Researcher: A histidine, one of a close pair in a loop, marks this site on a cupin from a Flavobacteriaceae bacterium, and our binder is an 84-residue minibinder.

The target's sequence is: MRNLLFLLCFGICSSLFAQAKAETVLETTKAWNGTSYKIPDNPSVLVLKIKIPTKDTLAWHQHPYFNVGYLLKGELKVETQKGETLLMKAGESLVELNEQWHRGINVGEEDIEIIVFYLKDKDSPITILQ

The starting binder is: GLEEISKYAQGELTEKQVEEYRKLYIEALKKGEKLSKGNIYNLRNVLKKANPEEVEELKEILEKAPLEPEVRKIVEEVVKEKEQ

Predicted starting complex, target first:
Amino acid sequence: MRNLLFLLCFGICSSLFAQAKAETVLETTKAWNGTSYKIPDNPSVLVLKIKIPTKDTLAWHQHPYFNVGYLLKGELKVETQKGETLLMKAGESLVELNEQWHRGINVGEEDIEIIVFYLKDKDSPITILQ
Amino acid sequence: GLEEISKYAQGELTEKQVEEYRKLYIEALKKGEKLSKGNIYNLRNVLKKANPEEVEELKEILEKAPLEPEVRKIVEEVVKEKEQ
């Protein structure tokens, strides 16, 4: 019985180290506030790596189409003009709002780094300022 | 120039960068540069936050610069609103 227990523990540990694995960060059909997102008919793709200095605030803006972000570093607060809020930490992801005024605020002690994947019309901006 | 305006249109801007963005638009309009449709999306909202000195620059632009009709209409409306 003691030798069987050793073999079981060793097998479990070896299996964990030997395999590639996928972990779900986000799976959703909605933006972070429960609203729908839009896909353009003939999308182009823009990928941005955005740095937001500590204590800085992004301007009020909106996006016409789908985008999804992954927070690499820092703490980000996202808010709407209706009082909705989301707090993000490094390693978290969001589908951002479409056609709704929102802004991001760096609420942490370090610069934010976030990578964002946008769908867009070829010649249109991803960001519309209020 | 126009390249810098397009870069800002494809970015997420801090409030300080919005001021820089407005200055870029005003300089492009002074030079009579033709704005793309992508540049025009934010034109009204960027210009309506103009300070009094910038409003005077916009008035000189209306008088002196060759503006596309759509752009001229937007600038005229902004100046009219700021002077009420």

How do they meet?

Modeller: The structures and binding effects are all computed, not measured, and may be mistaken. The binder's loop between helices 1 and 2 lies in the site, where its Glu12 hydrogen-bonds to the target's His61, His63 and Tyr118. Binder helix 3 follows the target's tail, from Ser124 to Gln130. Each mutant is built on and compared with the best binder so far, the incumbent.

Researcher: What happens with T14I, V18L and Y41L?

Modeller: That mutant comes out behind in the prediction. Originally, loop residue Thr14 touches the target's Asp56, Val18 in helix 2 touches Leu129, and Tyr41 in helix 3 hydrogen-bonds to Ser124. Leucine cannot make that bond, but the mutant has no reliable placement, so the cause stays open.

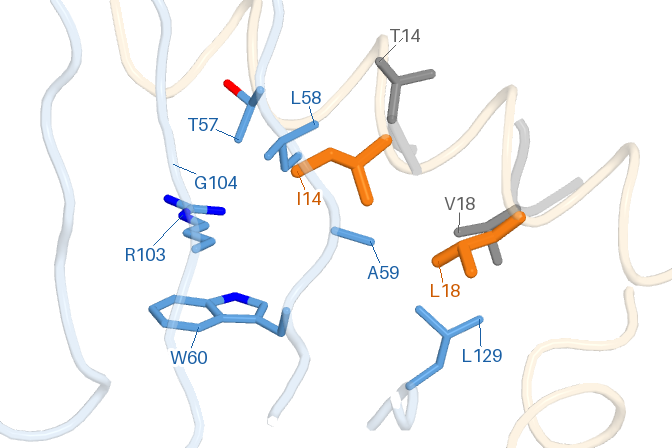
T14I and V18L, laid onto the earlier pose near target Thr57, Leu58 and Leu129, with old side chains gray, new ones orange and target residues blue. These views use one predicted model apiece and draw its polar contacts as dashes; the text goes by what most predictions agree on, which may be fewer bonds.

Researcher: And Q10K, Y21N and K49R?

Modeller: The calculation disfavors them and leaves the docking uncertain. Gln10 in helix 1 and Lys49 in helix 3 only graze the target, whereas Tyr21 in helix 2 rests against its Leu129. Losing that ring might matter, though it isn't tested alone.

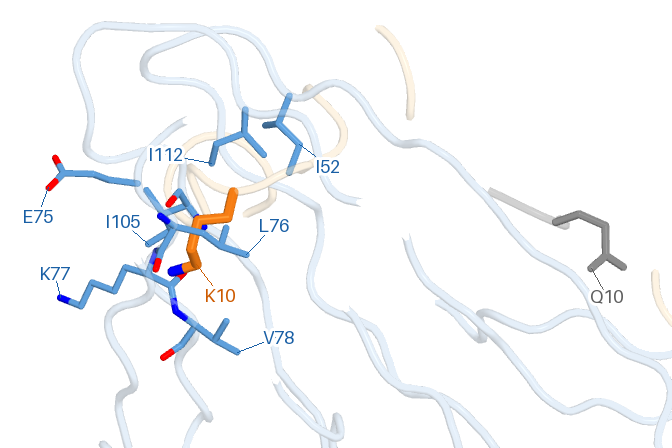
Q10K, laid onto the earlier pose, with target Ile52, Glu75 and Lys77.

Researcher: How about A9V, Q10Y and G38F?

Modeller: This is expected to be a weaker binder. All three original residues skim the target near Pro125, and all become bulkier. Crowding is plausible, but no dependable complex emerges to show it.

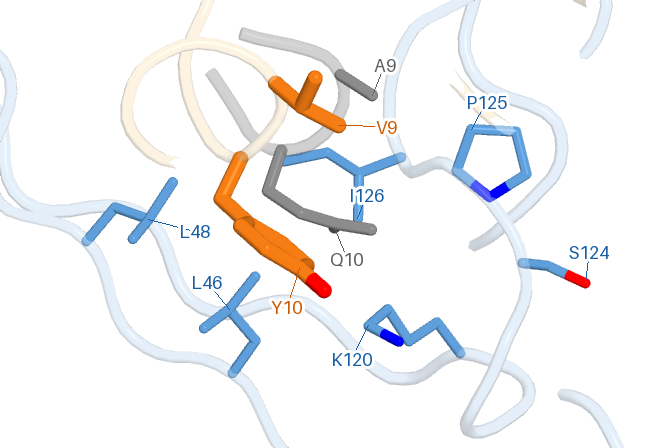
Q10Y and A9V with target Leu46, Leu48, Pro125 and Ile126.

Researcher: What does Y41W do alone?

Modeller: It is disfavored by the calculation. Tyr41 lies against the target's Ser124 and Pro125, bonding to the serine. Tryptophan is larger and lacks the hydroxyl, and where it would sit is unresolved.

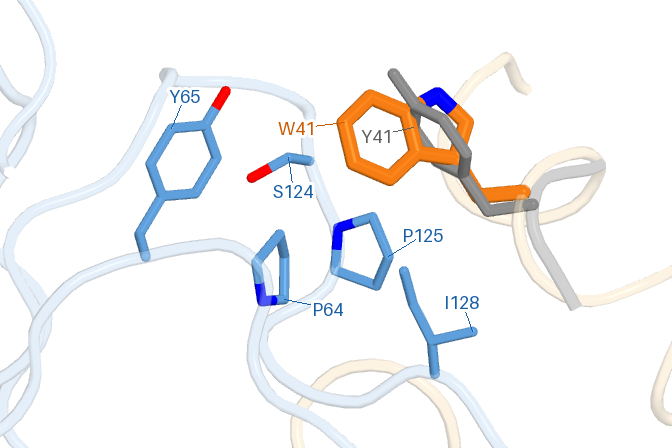
Y41W with target Ser124, Pro125 and Ile128.

Researcher: And E15I, early in helix 2?

Modeller: It comes out ahead in the prediction and becomes the incumbent. Glu15's salt bridge to the target's Arg103 goes, but Ile15 nestles against Thr57, and their backbones hydrogen-bond. Close packing and backbone pairing seem to be worth more here than the charge pair.

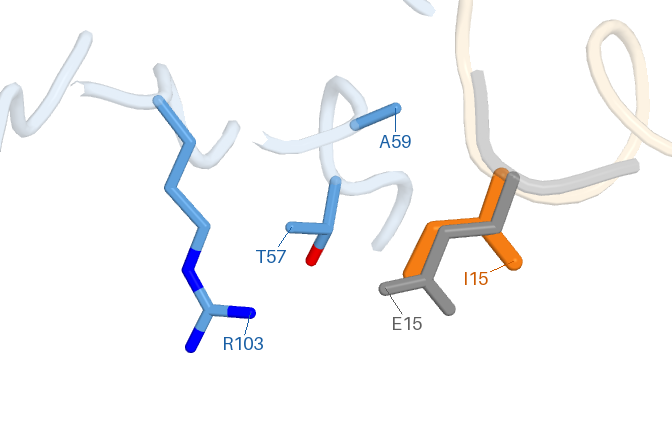
E15I with target Thr57, Ala59 and Arg103.

Researcher: Keeping Ile15, what about L13P, Y41W and K49H?

Modeller: The mutant is expected to be a weaker binder. In the incumbent, loop residue Leu13 pairs its backbone with the target's Ala59, Tyr41 leans on Ser124 and Pro125, and Lys49 brushes Gln130. The new arrangement is too uncertain to explain the loss.

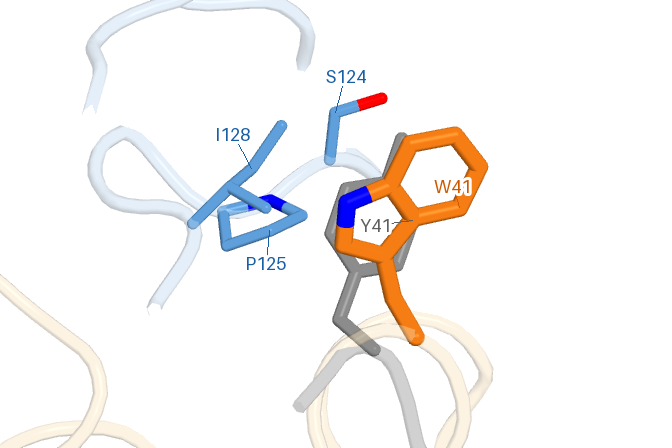
Y41W, within the triple mutant, beside target Ser124, Pro125 and Ile128.

Researcher: And just Y41W on the Ile15 incumbent?

Modeller: It falls far behind in the prediction, again without a trustworthy complex. Tyr41 has no hydrogen bond to the target's Ser124 in this incumbent, so losing that bond cannot be the whole explanation. The larger ring may fit poorly in these surroundings.

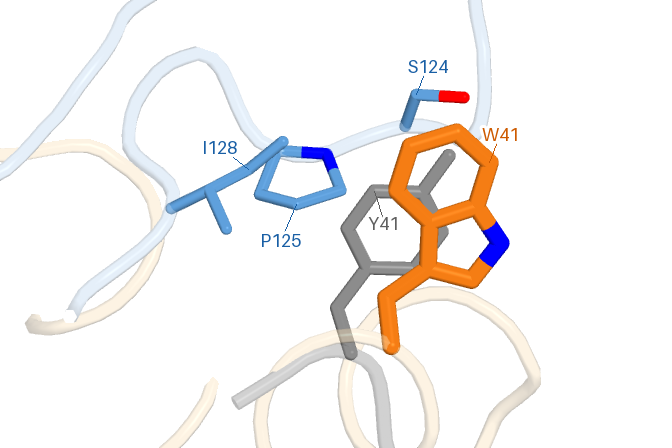
Y41W alone, beside target Ser124, Pro125 and Ile128.

Researcher: What about Q10P, E12K and L13V?

Modeller: The calculation strongly disfavors them and finds no convincing fit. Gln10 had touched the target's Leu46, and Leu13 had paired with Ala59. Lys12 puts a positive hydrogen-bond donor where a carboxylate engaged His61, His63 and Tyr118. That is my main suspect, although proline could also disturb helix 1.

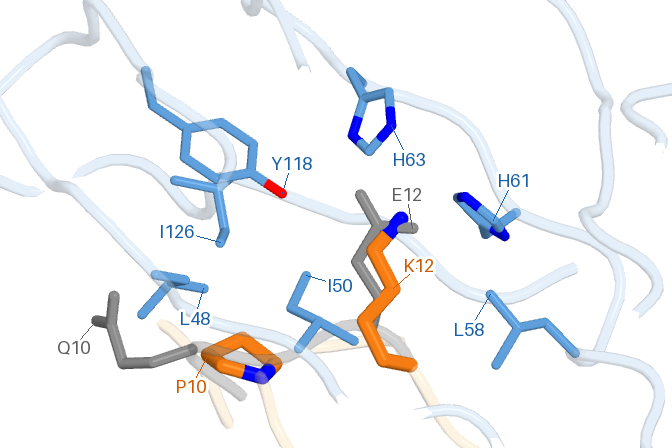
E12K and Q10P with target His61, His63, Tyr118 and Ile126.

Researcher: And L13I, T14L and N45V?

Modeller: Expect a much weaker binder, with no settled position. The two loop residues had met the target's Ala59 and Asp56, while Asn45 in helix 3 bonded to the backbone of Leu129. Valine's side chain cannot do that, which may contribute.

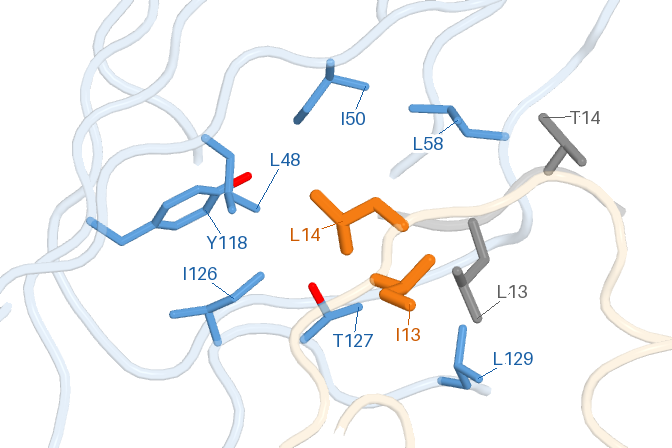
T14L and L13I, laid onto the earlier pose, with target Leu58, Tyr118 and Leu129.

Researcher: How do L13P, Y25L and Y41W fare?

Modeller: They come out far ahead in the prediction, giving a new incumbent. Pro13 keeps the backbone bond to the target's Ala59 and adds contact with Leu129. Trp41 trades tyrosine's Ser124 contact for Ile128, stays against Pro125 and bonds to the backbone of Thr127. Binder Ile15 also reaches Ala59, while Tyr21 leaves Leu129.

Position 25, in helix 2, has no lasting target contact before or after. Yet Pro13 and Trp41 lost out when accompanied by K49H instead, so Leu25 may help indirectly, perhaps through helix packing. The gain belongs to the combination.

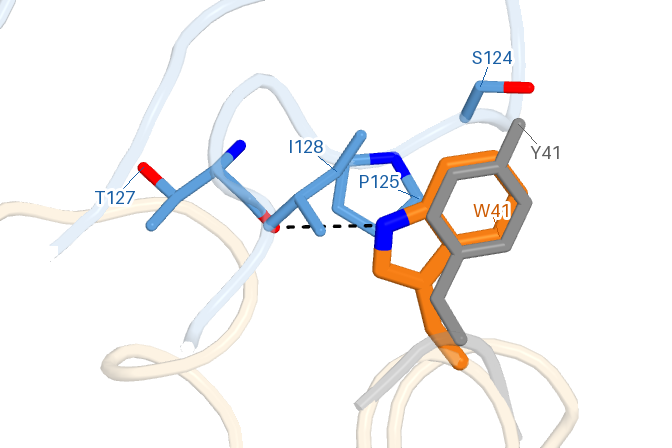
Y41W with target Ser124, Pro125, Thr127 and Ile128.

Researcher: With those three kept, what does A9N do?

Modeller: It is disfavored by the calculation. Ala9 hardly meets the target, while Asn9 touches Pro125 and pairs its backbone with Ile126 and Thr127. Binder Gln10 and Tyr21 gain contacts too, but Pro13 shifts from Leu129 to Thr127, and Asn42 loses Ile128. Those losses may outweigh the additions.

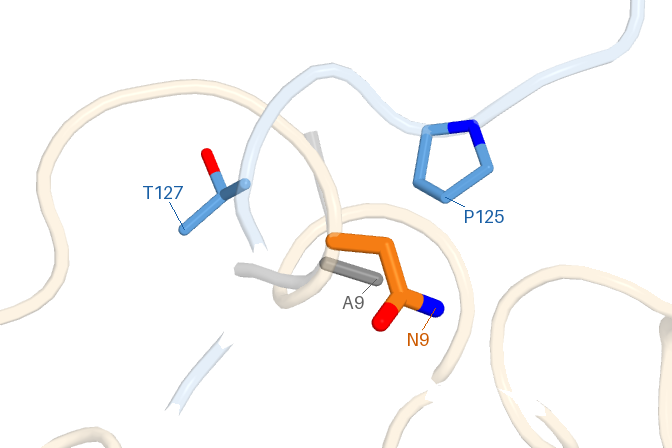
A9N with target Pro125 and Thr127.

Researcher: And E12S, K16L and N42S?

Modeller: This mutant is expected to be a far weaker binder, and it cannot be placed with confidence. Serine is probably too short to replace Glu12 at the target's histidines and Tyr118, or Asn42 in helix 3 at the backbone of Thr127 and Leu129. Leucine also cannot keep Lys16's salt bridge from helix 2 to Asp56. Any of these could matter.

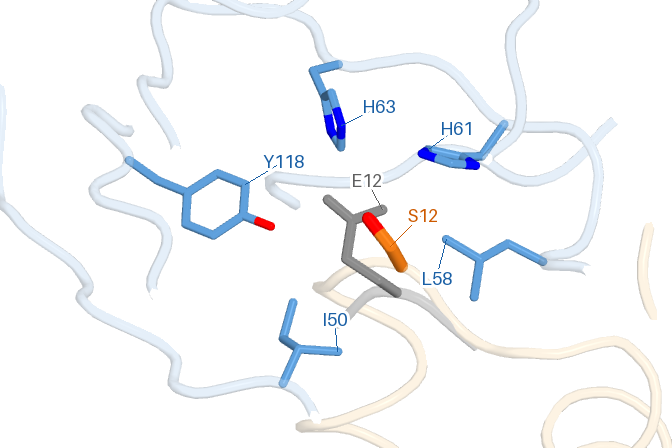
E12S with target His61, His63 and Tyr118.

Researcher: What about S36E, G38E and K49H?

Modeller: The calculation favors them, and all three enter the incumbent. Lys49 only grazed the target's Gln130, whereas His49 hydrogen-bonds to its backbone. Position 36, in a loop, stays free of steady contact, and position 38 loses a faint touch on Pro125. Binder Gln10 gains a backbone bond to Thr127, and Lys16 and Asn45 settle against Asp56 and Leu129, though Glu12 packs less against His61. His49 offers a visible explanation, but the glutamates could contribute indirectly.

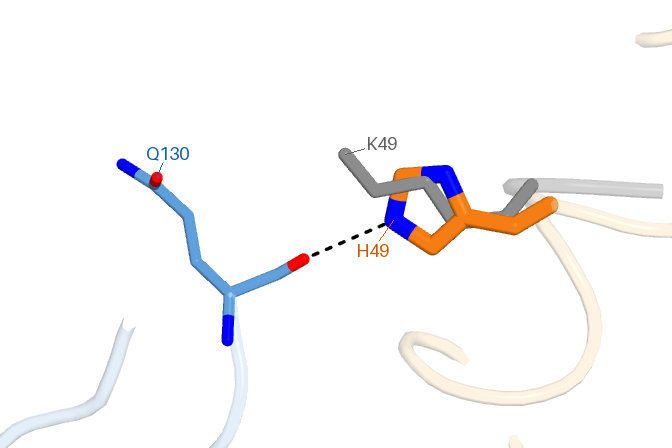
K49H with target Gln130.

Researcher: And T14I, W41F and K48Q?

Modeller: They trail far behind in the prediction, with no credible docking. Thr14 and Lys48, the latter in helix 3, touch the target only lightly, while Trp41 covers Asp123, Ser124 and Pro125. Shrinking that ring could be costly, but T14I was in an earlier losing mutant too.

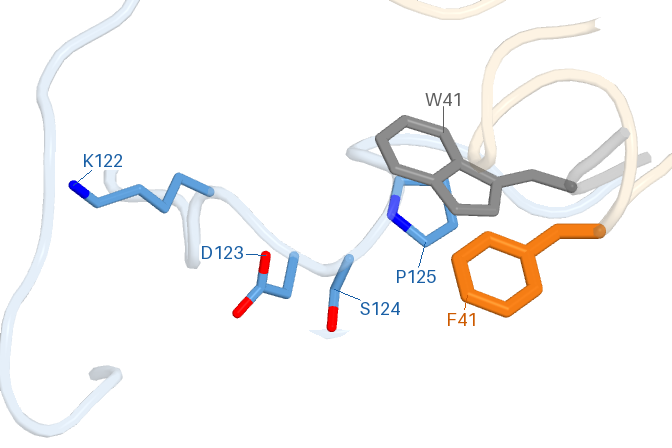
W41F with target Lys122, Asp123, Ser124 and Pro125.

Researcher: What does Q10N do?

Modeller: It comes out about level in the prediction, so Gln10 stays. The shorter asparagine loses contact with the target's Ile126 but keeps the backbone bond to Thr127. Binder Glu12 swaps packing against Leu58 for His61. The extra length of glutamine seems dispensable.

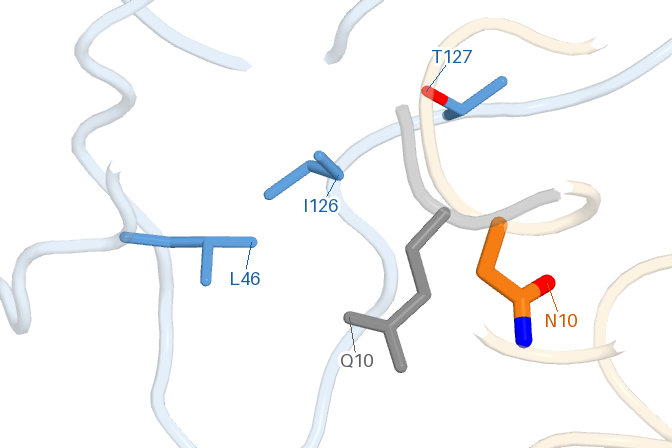
Q10N with target Leu46, Ile126 and Thr127.

Researcher: And V18K?

Modeller: It is expected to be a weaker binder. Lysine keeps valine's contact with the target's Leu129, reaches Ala59 and bonds to the backbone of Gln130. Binder Glu12 regains packing against His61, while Lys16 loses its packing against Asp56. The contacts don't clearly explain the loss, but a flexible, charged chain may suit this nonpolar spot poorly.

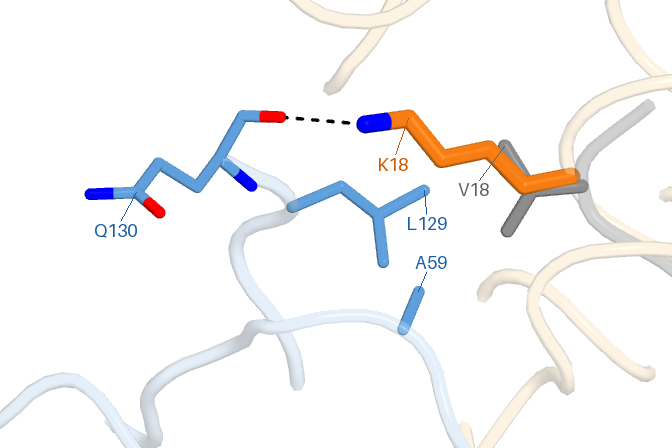
V18K with target Ala59, Leu129 and Gln130.

Researcher: How about K7R, A9K and N42Q?

Modeller: The calculation disfavors them. In helix 1, positions 7 and 9 lose their faint contacts with the target's Leu48 and Thr127. Gln42 preserves the bonds to the backbone of Thr127 and Leu129 but loses Ile128. The longer amide may fit less snugly, though it isn't isolated.

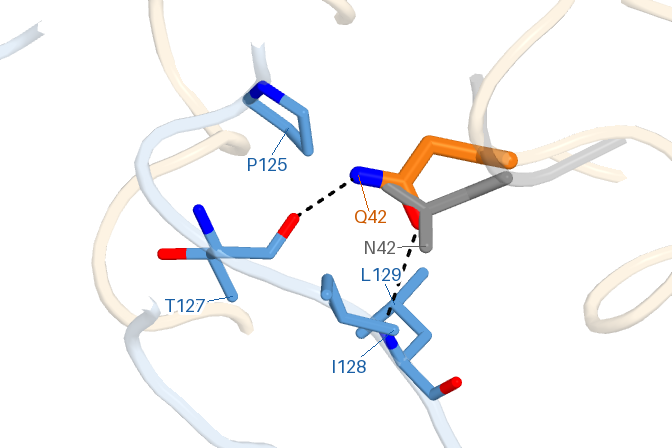
N42Q with target Pro125, Thr127, Ile128 and Leu129.

Researcher: Which design is best overall?

Modeller: The one carrying L13P, E15I, Y25L, S36E, G38E, Y41W and K49H. It comes out far ahead of the start in the prediction, with a confidently modelled interface.

Its sequence is: GLEEISKYAQGEPTIKQVEEYRKLLIEALKKGEKLEKENIWNLRNVLKHANPEEVEELKEILEKAPLEPEVRKIVEEVVKEKEQ

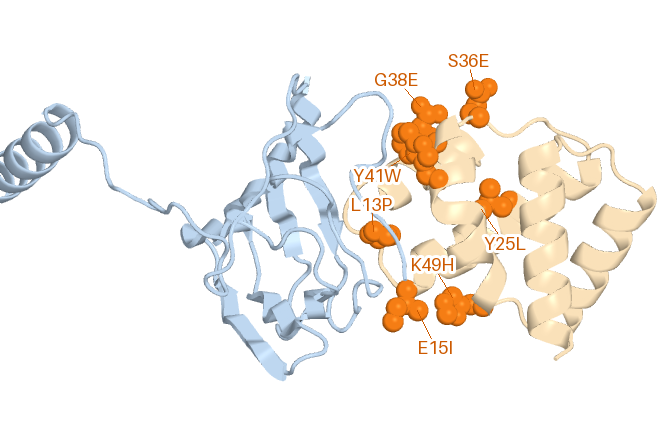
The final complex, with the target pale blue, the binder pale orange and side chains that differ from the start as orange spheres.

Researcher: So what does this target want from a binder?

Modeller: The predictions favor a carboxylate at binder position 12, facing the target's His61, His63 and Tyr118. Around it they favor backbone pairing: binder Gln10 and Gly11 with Thr127, Pro13 with Ala59, and a nonpolar Ile15 with Thr57. A compact Val18 suits the target's Leu129, and a positive Lys16 complements its Asp56.

Along helix 3, they favor the short amides Asn42 and Asn45, plus His49, bonding to the backbone of the target's tail, with binder Lys37 opposite Asp123. Trp41 suits the surface around the target's Pro125, but wins only when introduced with Pro13 and Leu25.

They argue against lysine at 18, asparagine at 9 and tryptophan at 41 on its own. Replacing Glu12, Asn42 or Asn45 also looks risky, although that evidence comes only from combined mutations.